A phenylalanine, the only aromatic residue at the site, sat near the end of a helix in our target, a phage tail assembly protein from an unclassified Shewanella. A nanobody lay against that helix and the loop that followed it. Every binding outcome here was a prediction, drawn from modeled structures of the pair rather than from measurements.

The target sequence, possibly one domain of the protein: MSKNTVITLVNPIKRGDTEIKEITLTKPTAGHLRGLKTANVVELDFDSHKKLVPRLTDLTEAEFLSLDVEDVLTIQTEVAGFFVASKLSQLA

The starting nanobody, numbered sequentially like the target rather than by an antibody scheme: QVQLVESGGGLVQPGGSLRLSCAASRSMATFVYVGWYRQAPGKERESVASHLASSEINYADSVKGRFTISRDNAKNTVYLQMNSLKPEDTAVYYCTTYDILTKETSWGQGTQVTVSS

The two are predicted to dock like this:
Amino acid sequence: MSKNTVITLVNPIKRGDTEIKEITLTKPTAGHLRGLKTANVVELDFDSHKKLVPRLTDLTEAEFLSLDVEDVLTIQTEVAGFFVASKLSQLA
Amino acid sequence: QVQLVESGGGLVQPGGSLRLSCAASRSMATFVYVGWYRQAPGKERESVASHLASSEINYADSVKGRFTISRDNAKNTVYLQMNSLKPEDTAVYYCTTYDILTKETSWGQGTQVTVSS
């Protein structure tokens, strides 16, 4: 069973002759955070996520910037979830 | 504030199925946590299913294999598919969410599920 996070885009984007309809999001490691502040990632800072998301997916920065804002918020929230998962399990 | 409205509860025979819905009054894009709790008469409220961001889904042992949580952000709705229902599943079922942006926990009013012959 795959542990990767798959996000279905509400508004697919173009890549050449094809469409990207789903984003596969890799769990971050410390190396992915180089040059970033974890607090900014958790607070959904756009510039931080603009740098981080291309490190966790096969999207380029340009492709990330072409997403509809609702899809950006969904991706940002999934990314931030990796950093707060243990706290959220305490809510359950 | 977000409003959560559960529906789909009712009376069902053992072995039957129900699908609960939880409609959110706004976009769920920043809901990093969605979940279902239940409370039977005389018992404490207990977690049934949770969907954490990054595809971490957890179920209470008593419902594993029978219940499935899902969410549809396009419809602003969280679901609980309940199969092979047993009398011990009788309870009020509550939807709950946590918004990572606003830091708010929200609860629905609940929907009654009754499993009896």
């Amino acid at each position: 069973m795959s542990k990767n996070t798959v996000i279905t885009l509400v508004n697919p984007i173009k890549r050449g002759d094809t469409e990207i309809k789903e984003i596969t999001l890799t769990k971050p490691t410390a190396g992915h955070l180089r040059g970033l502040k974890t607090a900014n990632v958790v607070e959904l800072d756009f510039d931080s996520h603009k740098k981080l998301v291309p490190r966790l997916t096969d999207l380029t920065e340009a492709e990330f910037l072409s997403l509809d804002v609702e899809d950006v918020l969904t991706i940002q929230t999934e990314v931030a979830g990796f950093f707060v998962a243990s706290k959220l399990s305490q809510l359950a | 504030q977000v409003q959560l409205v559960e529906s789909g509860g009712g009376l069902v025979q053992p072995g039957g199925s129900l699908r609960l819905s939880c409609a959110a009054s706004r976009s769920m894009a920043t809901f990093v946590y969605v979940g279902w709790y239940r409370q039977a008469p005389g018992k404490e409220r207990e977690s049934v299913a949770s969907h954490l961001a990054s595809s971490e889904i957890n179920y209470a042992d008593s419902v594993k294999g029978r219940f499935t949580i899902s969410r549809d952000n396009a419809k602003n709705t969280v679901y609980l598919q309940m199969n092979s229902l047993k009398p011990e599943d009788t309870a009020v079922y509550y939807c709950t969410t946590y918004d990572i942006l606003t830091k708010e926990t929200s609860w629905g009013q609940g929907t009654q599920v009754t499993v009896s012959s």

At the outset, the binder's CDR1 touched target L73, T77 and L88, and CDR2 met E78, F82 and L88. CDR3 reached target E43, L44, L88 and L91. Each mutant carried one or more swaps in the binder and was compared with the template, the best design up to that point.

We began with A29F in CDR1, a poorer predicted binder. Alanine had rested on target L73 and made a backbone hydrogen bond to T77. With phenylalanine the complex could not be placed confidently, so crowding was only a guess.

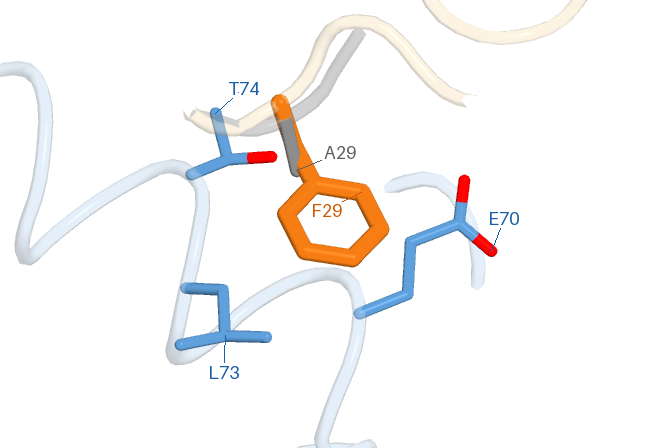
A29F beside target E70, L73 and T74, with the old side chain gray, the new one orange and target residues blue. These views use one predicted model apiece and draw its polar contacts as dashes; only those that persist from model to model count as bonds in the text.

V32S, in the same loop, was predicted to diminish binding. Valine had lain against target T77 and L88. Serine offered less nonpolar surface, a plausible cost, though no reliable pose emerged to show it.

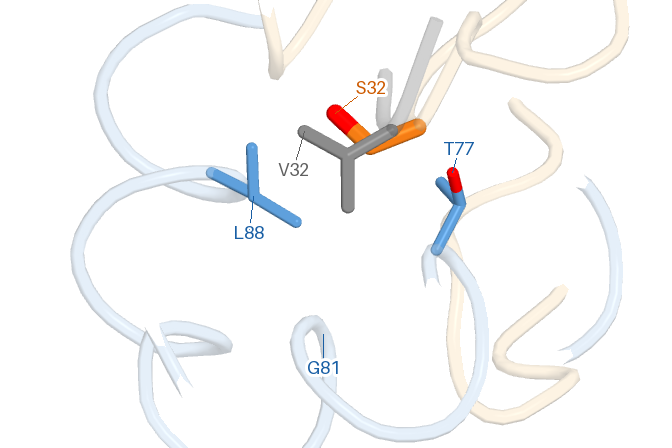
V32S with target T77, G81 and L88.

T30H made a far poorer predicted binder. Threonine had leaned on target L73. The larger histidine ring may have fitted badly there, but its placement was uncertain.

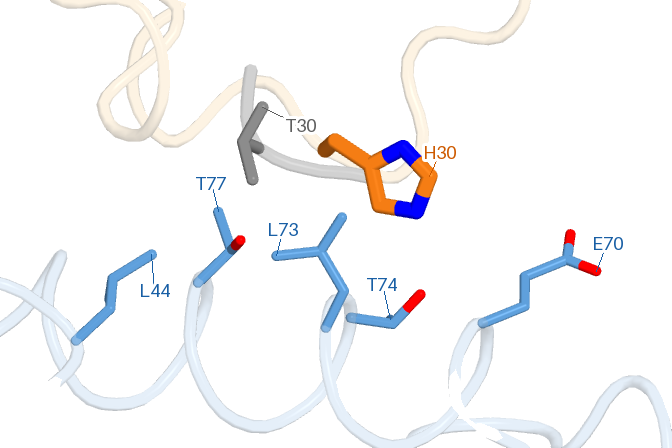
T30H among target L44, L73 and T77.

F31R was also predicted to diminish binding. This CDR1 phenylalanine had only grazed target T77, and the mutant gave no trustworthy pose, so contacts did not explain the loss.

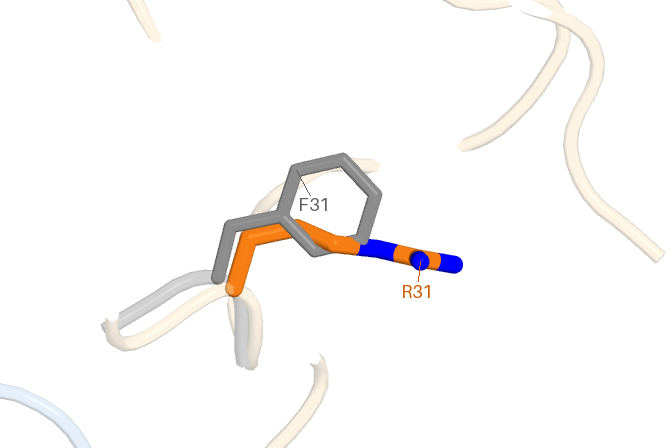
F31R, with no target residue near enough to draw.

A29V+L52I was predicted to boost binding and became the template. Valine kept alanine's contacts and added target T74, while isoleucine in CDR2 kept target L88 and added A85. Binder W107 also met target A92. Both branched side chains widened their packing, but this mutant could not divide the credit.

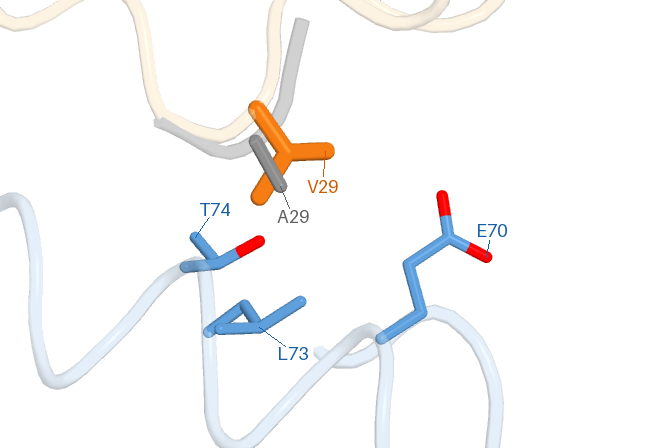
A29V with target E70, L73 and T74.

S54Q, in CDR2, gave a poorer predicted binder. Serine had hydrogen-bonded to both the side chain and backbone of target E78 while nestling against G81 and F82. Glutamine touched E78 and kept a backbone bond but lost the rest, suggesting that a short hydroxyl fitted better.

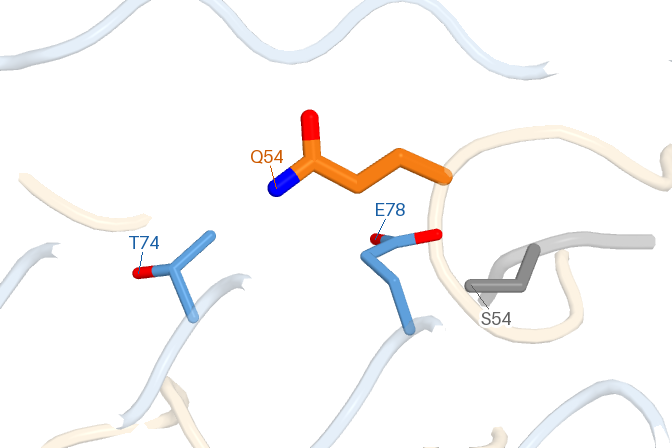
S54Q near target T74 and E78, with the old binder laid onto the new pose.

With I52E, predicted binding diminished. Isoleucine had covered target A85 and L88, whereas glutamate found no stable partner, perhaps because a charge suited those nonpolar neighbors poorly. The pose shifted, and binder V32 came away from target T77 and L88.

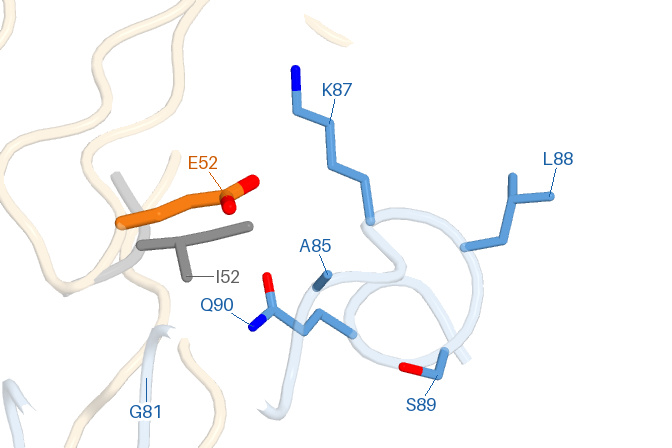
I52E with target G81, A85, K87 and L88.

Y33E, in CDR1, produced a better predicted binder and was carried forward. Tyrosine had lain on target L88 and L91. Glutamate instead sat along target S86, K87 and L88, hydrogen-bonding to S86 and to the backbone of the other two. A carboxylate can accept bonds from hydroxyls and backbone amides, which probably suited this loop. Binder I52 moved onto target S86, and binder Y37 and T96 gained contacts with target L88.

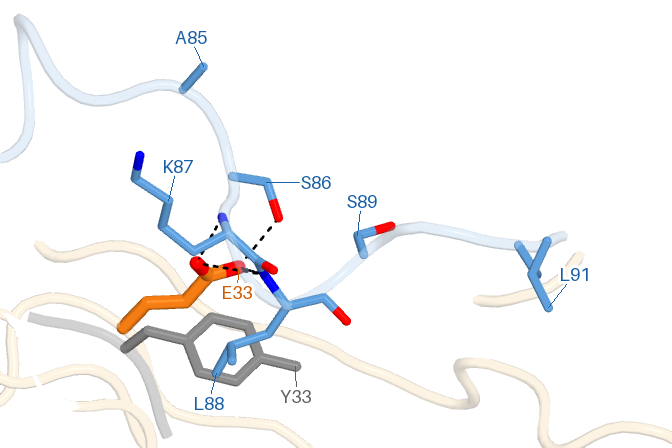
Y33E beside target S86, K87, L88 and L91.

T30N was a poorer predicted binder than this new template. Threonine had only brushed target L73 and T77, and asparagine formed a hydrogen bond to T77. The contacts left the loss unexplained, a reminder that an added bond need not help.

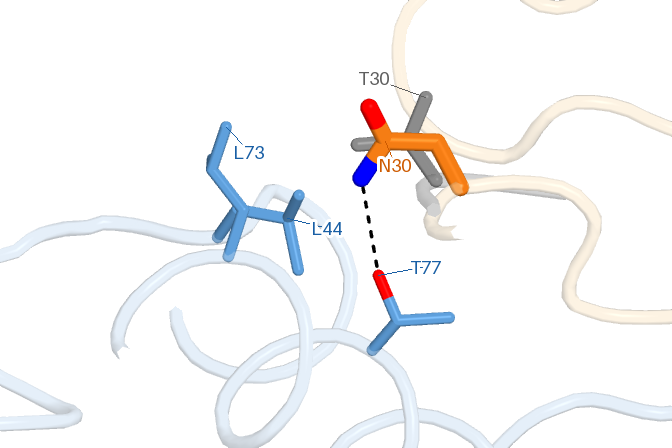
T30N with target L44, L73 and T77.

E33D was predicted to diminish binding. Aspartate preserved the hydrogen bonds to the target loop but no longer packed against K87. Being one carbon shorter, it may have made those bonds with less favorable geometry.

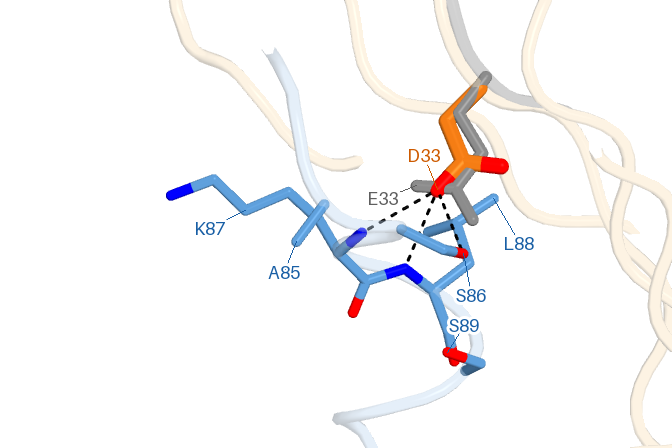
E33D next to target S86, K87 and L88.

E33V diminished predicted binding sharply. Valine's side chain could form none of glutamate's hydrogen bonds and merely skimmed target V84. Taken with tyrosine and aspartate, this suggested that the loop favored a carboxylate with glutamate's reach.

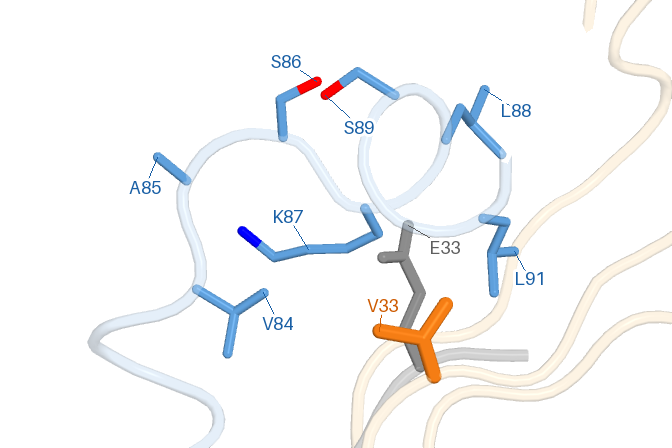
E33V with target V84, S86, K87 and L88.

T96F, in CDR3, was predicted to boost binding and joined the template. Threonine had touched only target L88, while phenylalanine spread across K87, L88 and L91. The broad ring probably suited the two leucines and the lysine's hydrocarbon stem. Nearby contacts rearranged: binder V32 gained target V84 and binder T105 gained target K87, while binder E33 stopped packing against that lysine and binder Y37 lost its hydrogen bond to target L88.

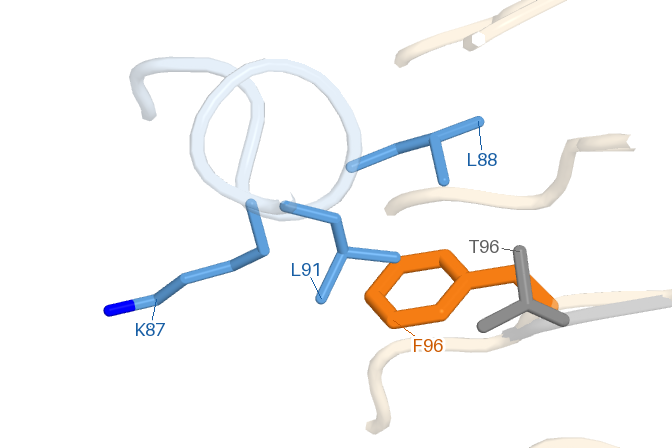
T96F against target K87, L88 and L91.

S54Q, tried on this template, was again a poorer predicted binder. Glutamine reached target T5 and still bonded to E78, but gave up serine's backbone-mediated bonds and its contact with target F82. The extra reach apparently did not repay that loss.

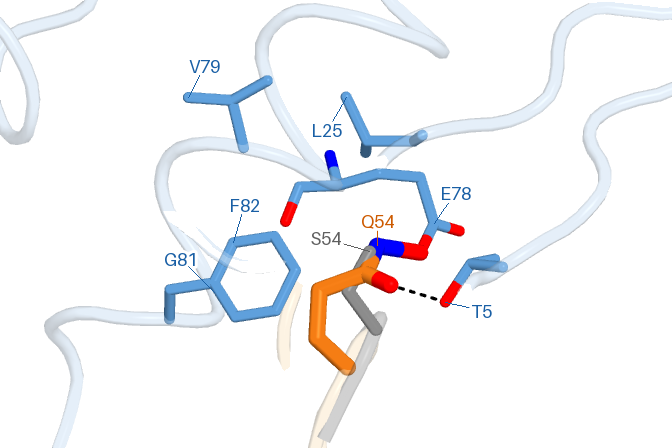
S54Q among target T5, E78 and F82.

The reversion V29A was predicted to diminish binding. Alanine held the backbone bond to target T77 but lost valine's packing against L73 and T74. This isolated one half of the earlier double swap and indicated that valine contributed in its own right, likely by covering more of the helix.

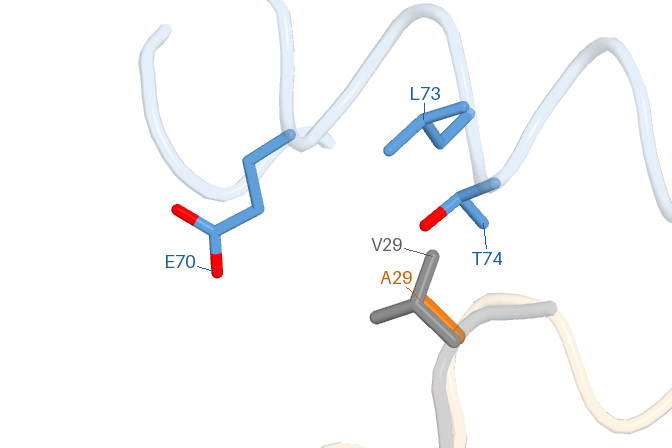
V29A beside target E70, L73 and T74.

V29K+E33Y was a far poorer predicted binder. Lysine traded packing on target L73 and T74 for a salt bridge with E70. Tyrosine touched target L88 but lacked glutamate's hydrogen bonds, and the pose shifted. Neither swap could be blamed alone, and the new salt bridge did not rescue the pair.

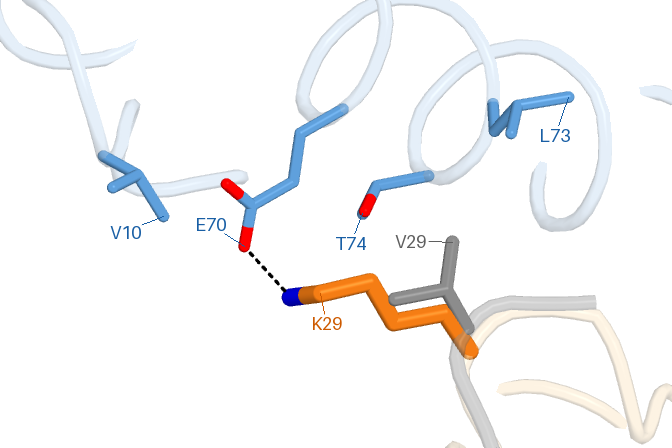
V29K with target E70, L73 and T74.

For I52L+S54Q, the prediction was diminished binding. Leucine kept target S86 and exchanged G81 for V84, while glutamine again lost target F82 and part of the bonding to E78. Since S54Q had been unfavorable alone, leucine's own effect remained unclear.

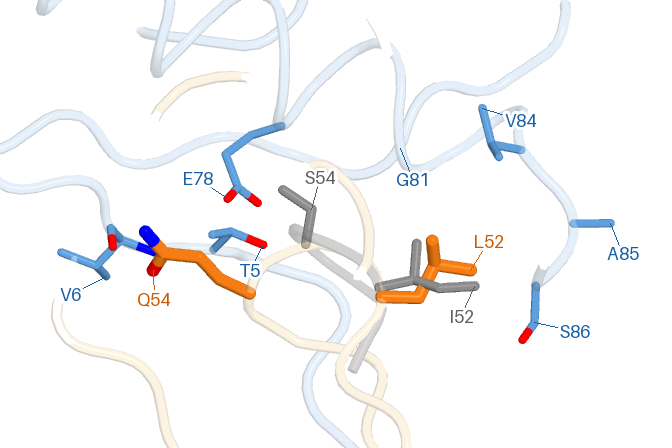
I52L+S54Q near target T5, E78, V84 and S86, with the old binder laid onto the new pose.

I52F was predicted to diminish binding greatly. The ring lay on target A85 and S86, where isoleucine had met G81 and S86. Binder S54 lost its bond to the backbone of target E78, and binder K103 lost its salt bridge to target E43, so the added bulk may have unsettled the wider interface.

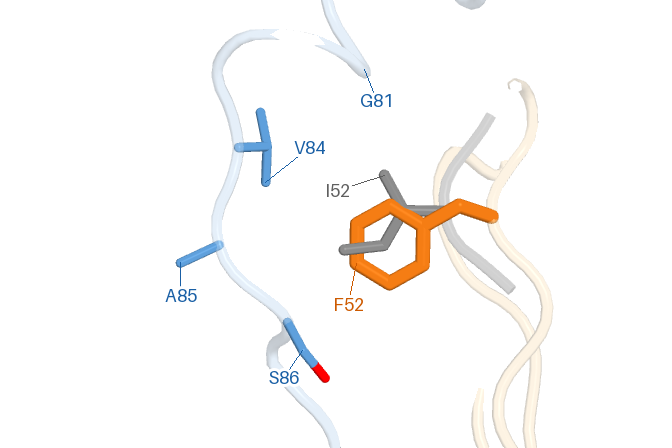
I52F with target G81, A85 and S86.

E56D left predicted binding about the same, and the template stood. Neither acid made a lasting contact with the target from this CDR2 position, consistent with its length mattering little.

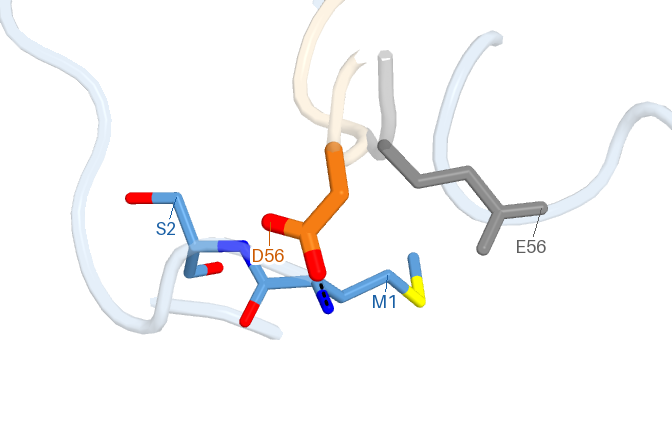
E56D with target M1 and S2.

S54E yielded a far poorer predicted binder. Glutamate touched target T5 and kept a backbone bond to E78, but lost serine's other bonds and put a negative charge beside that target acid. Repulsion plausibly explained why the penalty exceeded that of neutral glutamine.

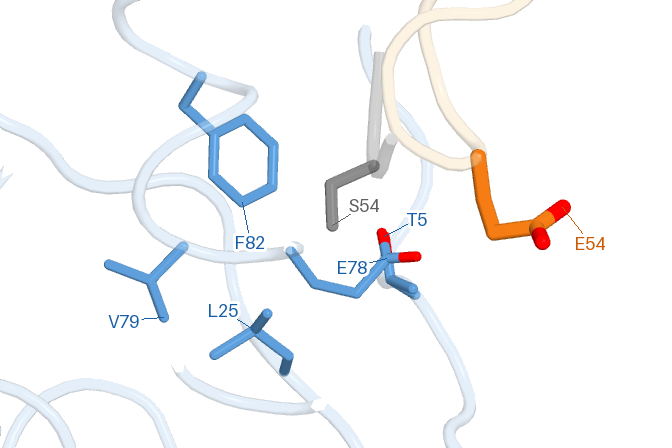
S54E among target T5, E78 and F82.

The best design overall carried A29V+Y33E+L52I+T96F. It was a far better predicted binder than the starting nanobody, and its interface was modeled with confidence.

Its sequence: QVQLVESGGGLVQPGGSLRLSCAASRSMVTFVEVGWYRQAPGKERESVASHIASSEINYADSVKGRFTISRDNAKNTVYLQMNSLKPEDTAVYYCFTYDILTKETSWGQGTQVTVSS

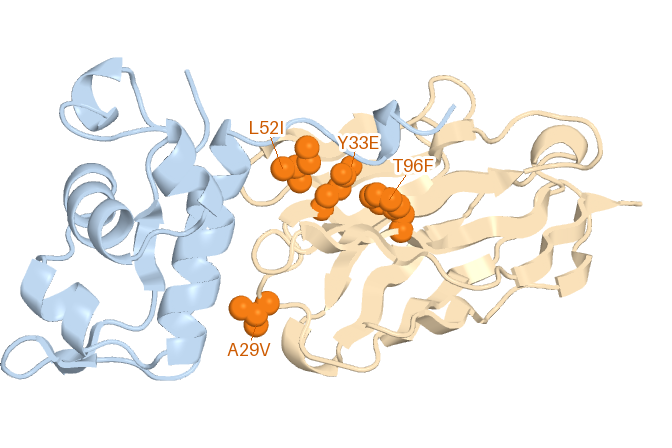
The whole final complex, with the target pale blue, the binder pale orange and the side chains that differ from the start as orange spheres.

So what did this target want from a binder? Along the helix, the predictions favored compact side chains: valine at binder position 29 against target L73 and T74, and serine at 54, bonded to target E78 and resting on F82, the phenylalanine we began with. Along the following loop, they favored glutamate at binder position 33 for target S86 and the backbone of K87 and L88, and an aromatic ring at 96 over target K87, L88 and L91. Binder I52 bridged helix and loop with a medium-sized nonpolar side chain. Binder L101 and K103 held target L44 and E43, though neither was varied.

The predictions also favored leaving binder T30, F31 and V32 alone over the replacements tried. They argued against a large ring at binder position 29 or 52, an acid at 52, a shorter or nonpolar residue at 33, and a long side chain at 54, above all one that brought a negative charge next to target E78.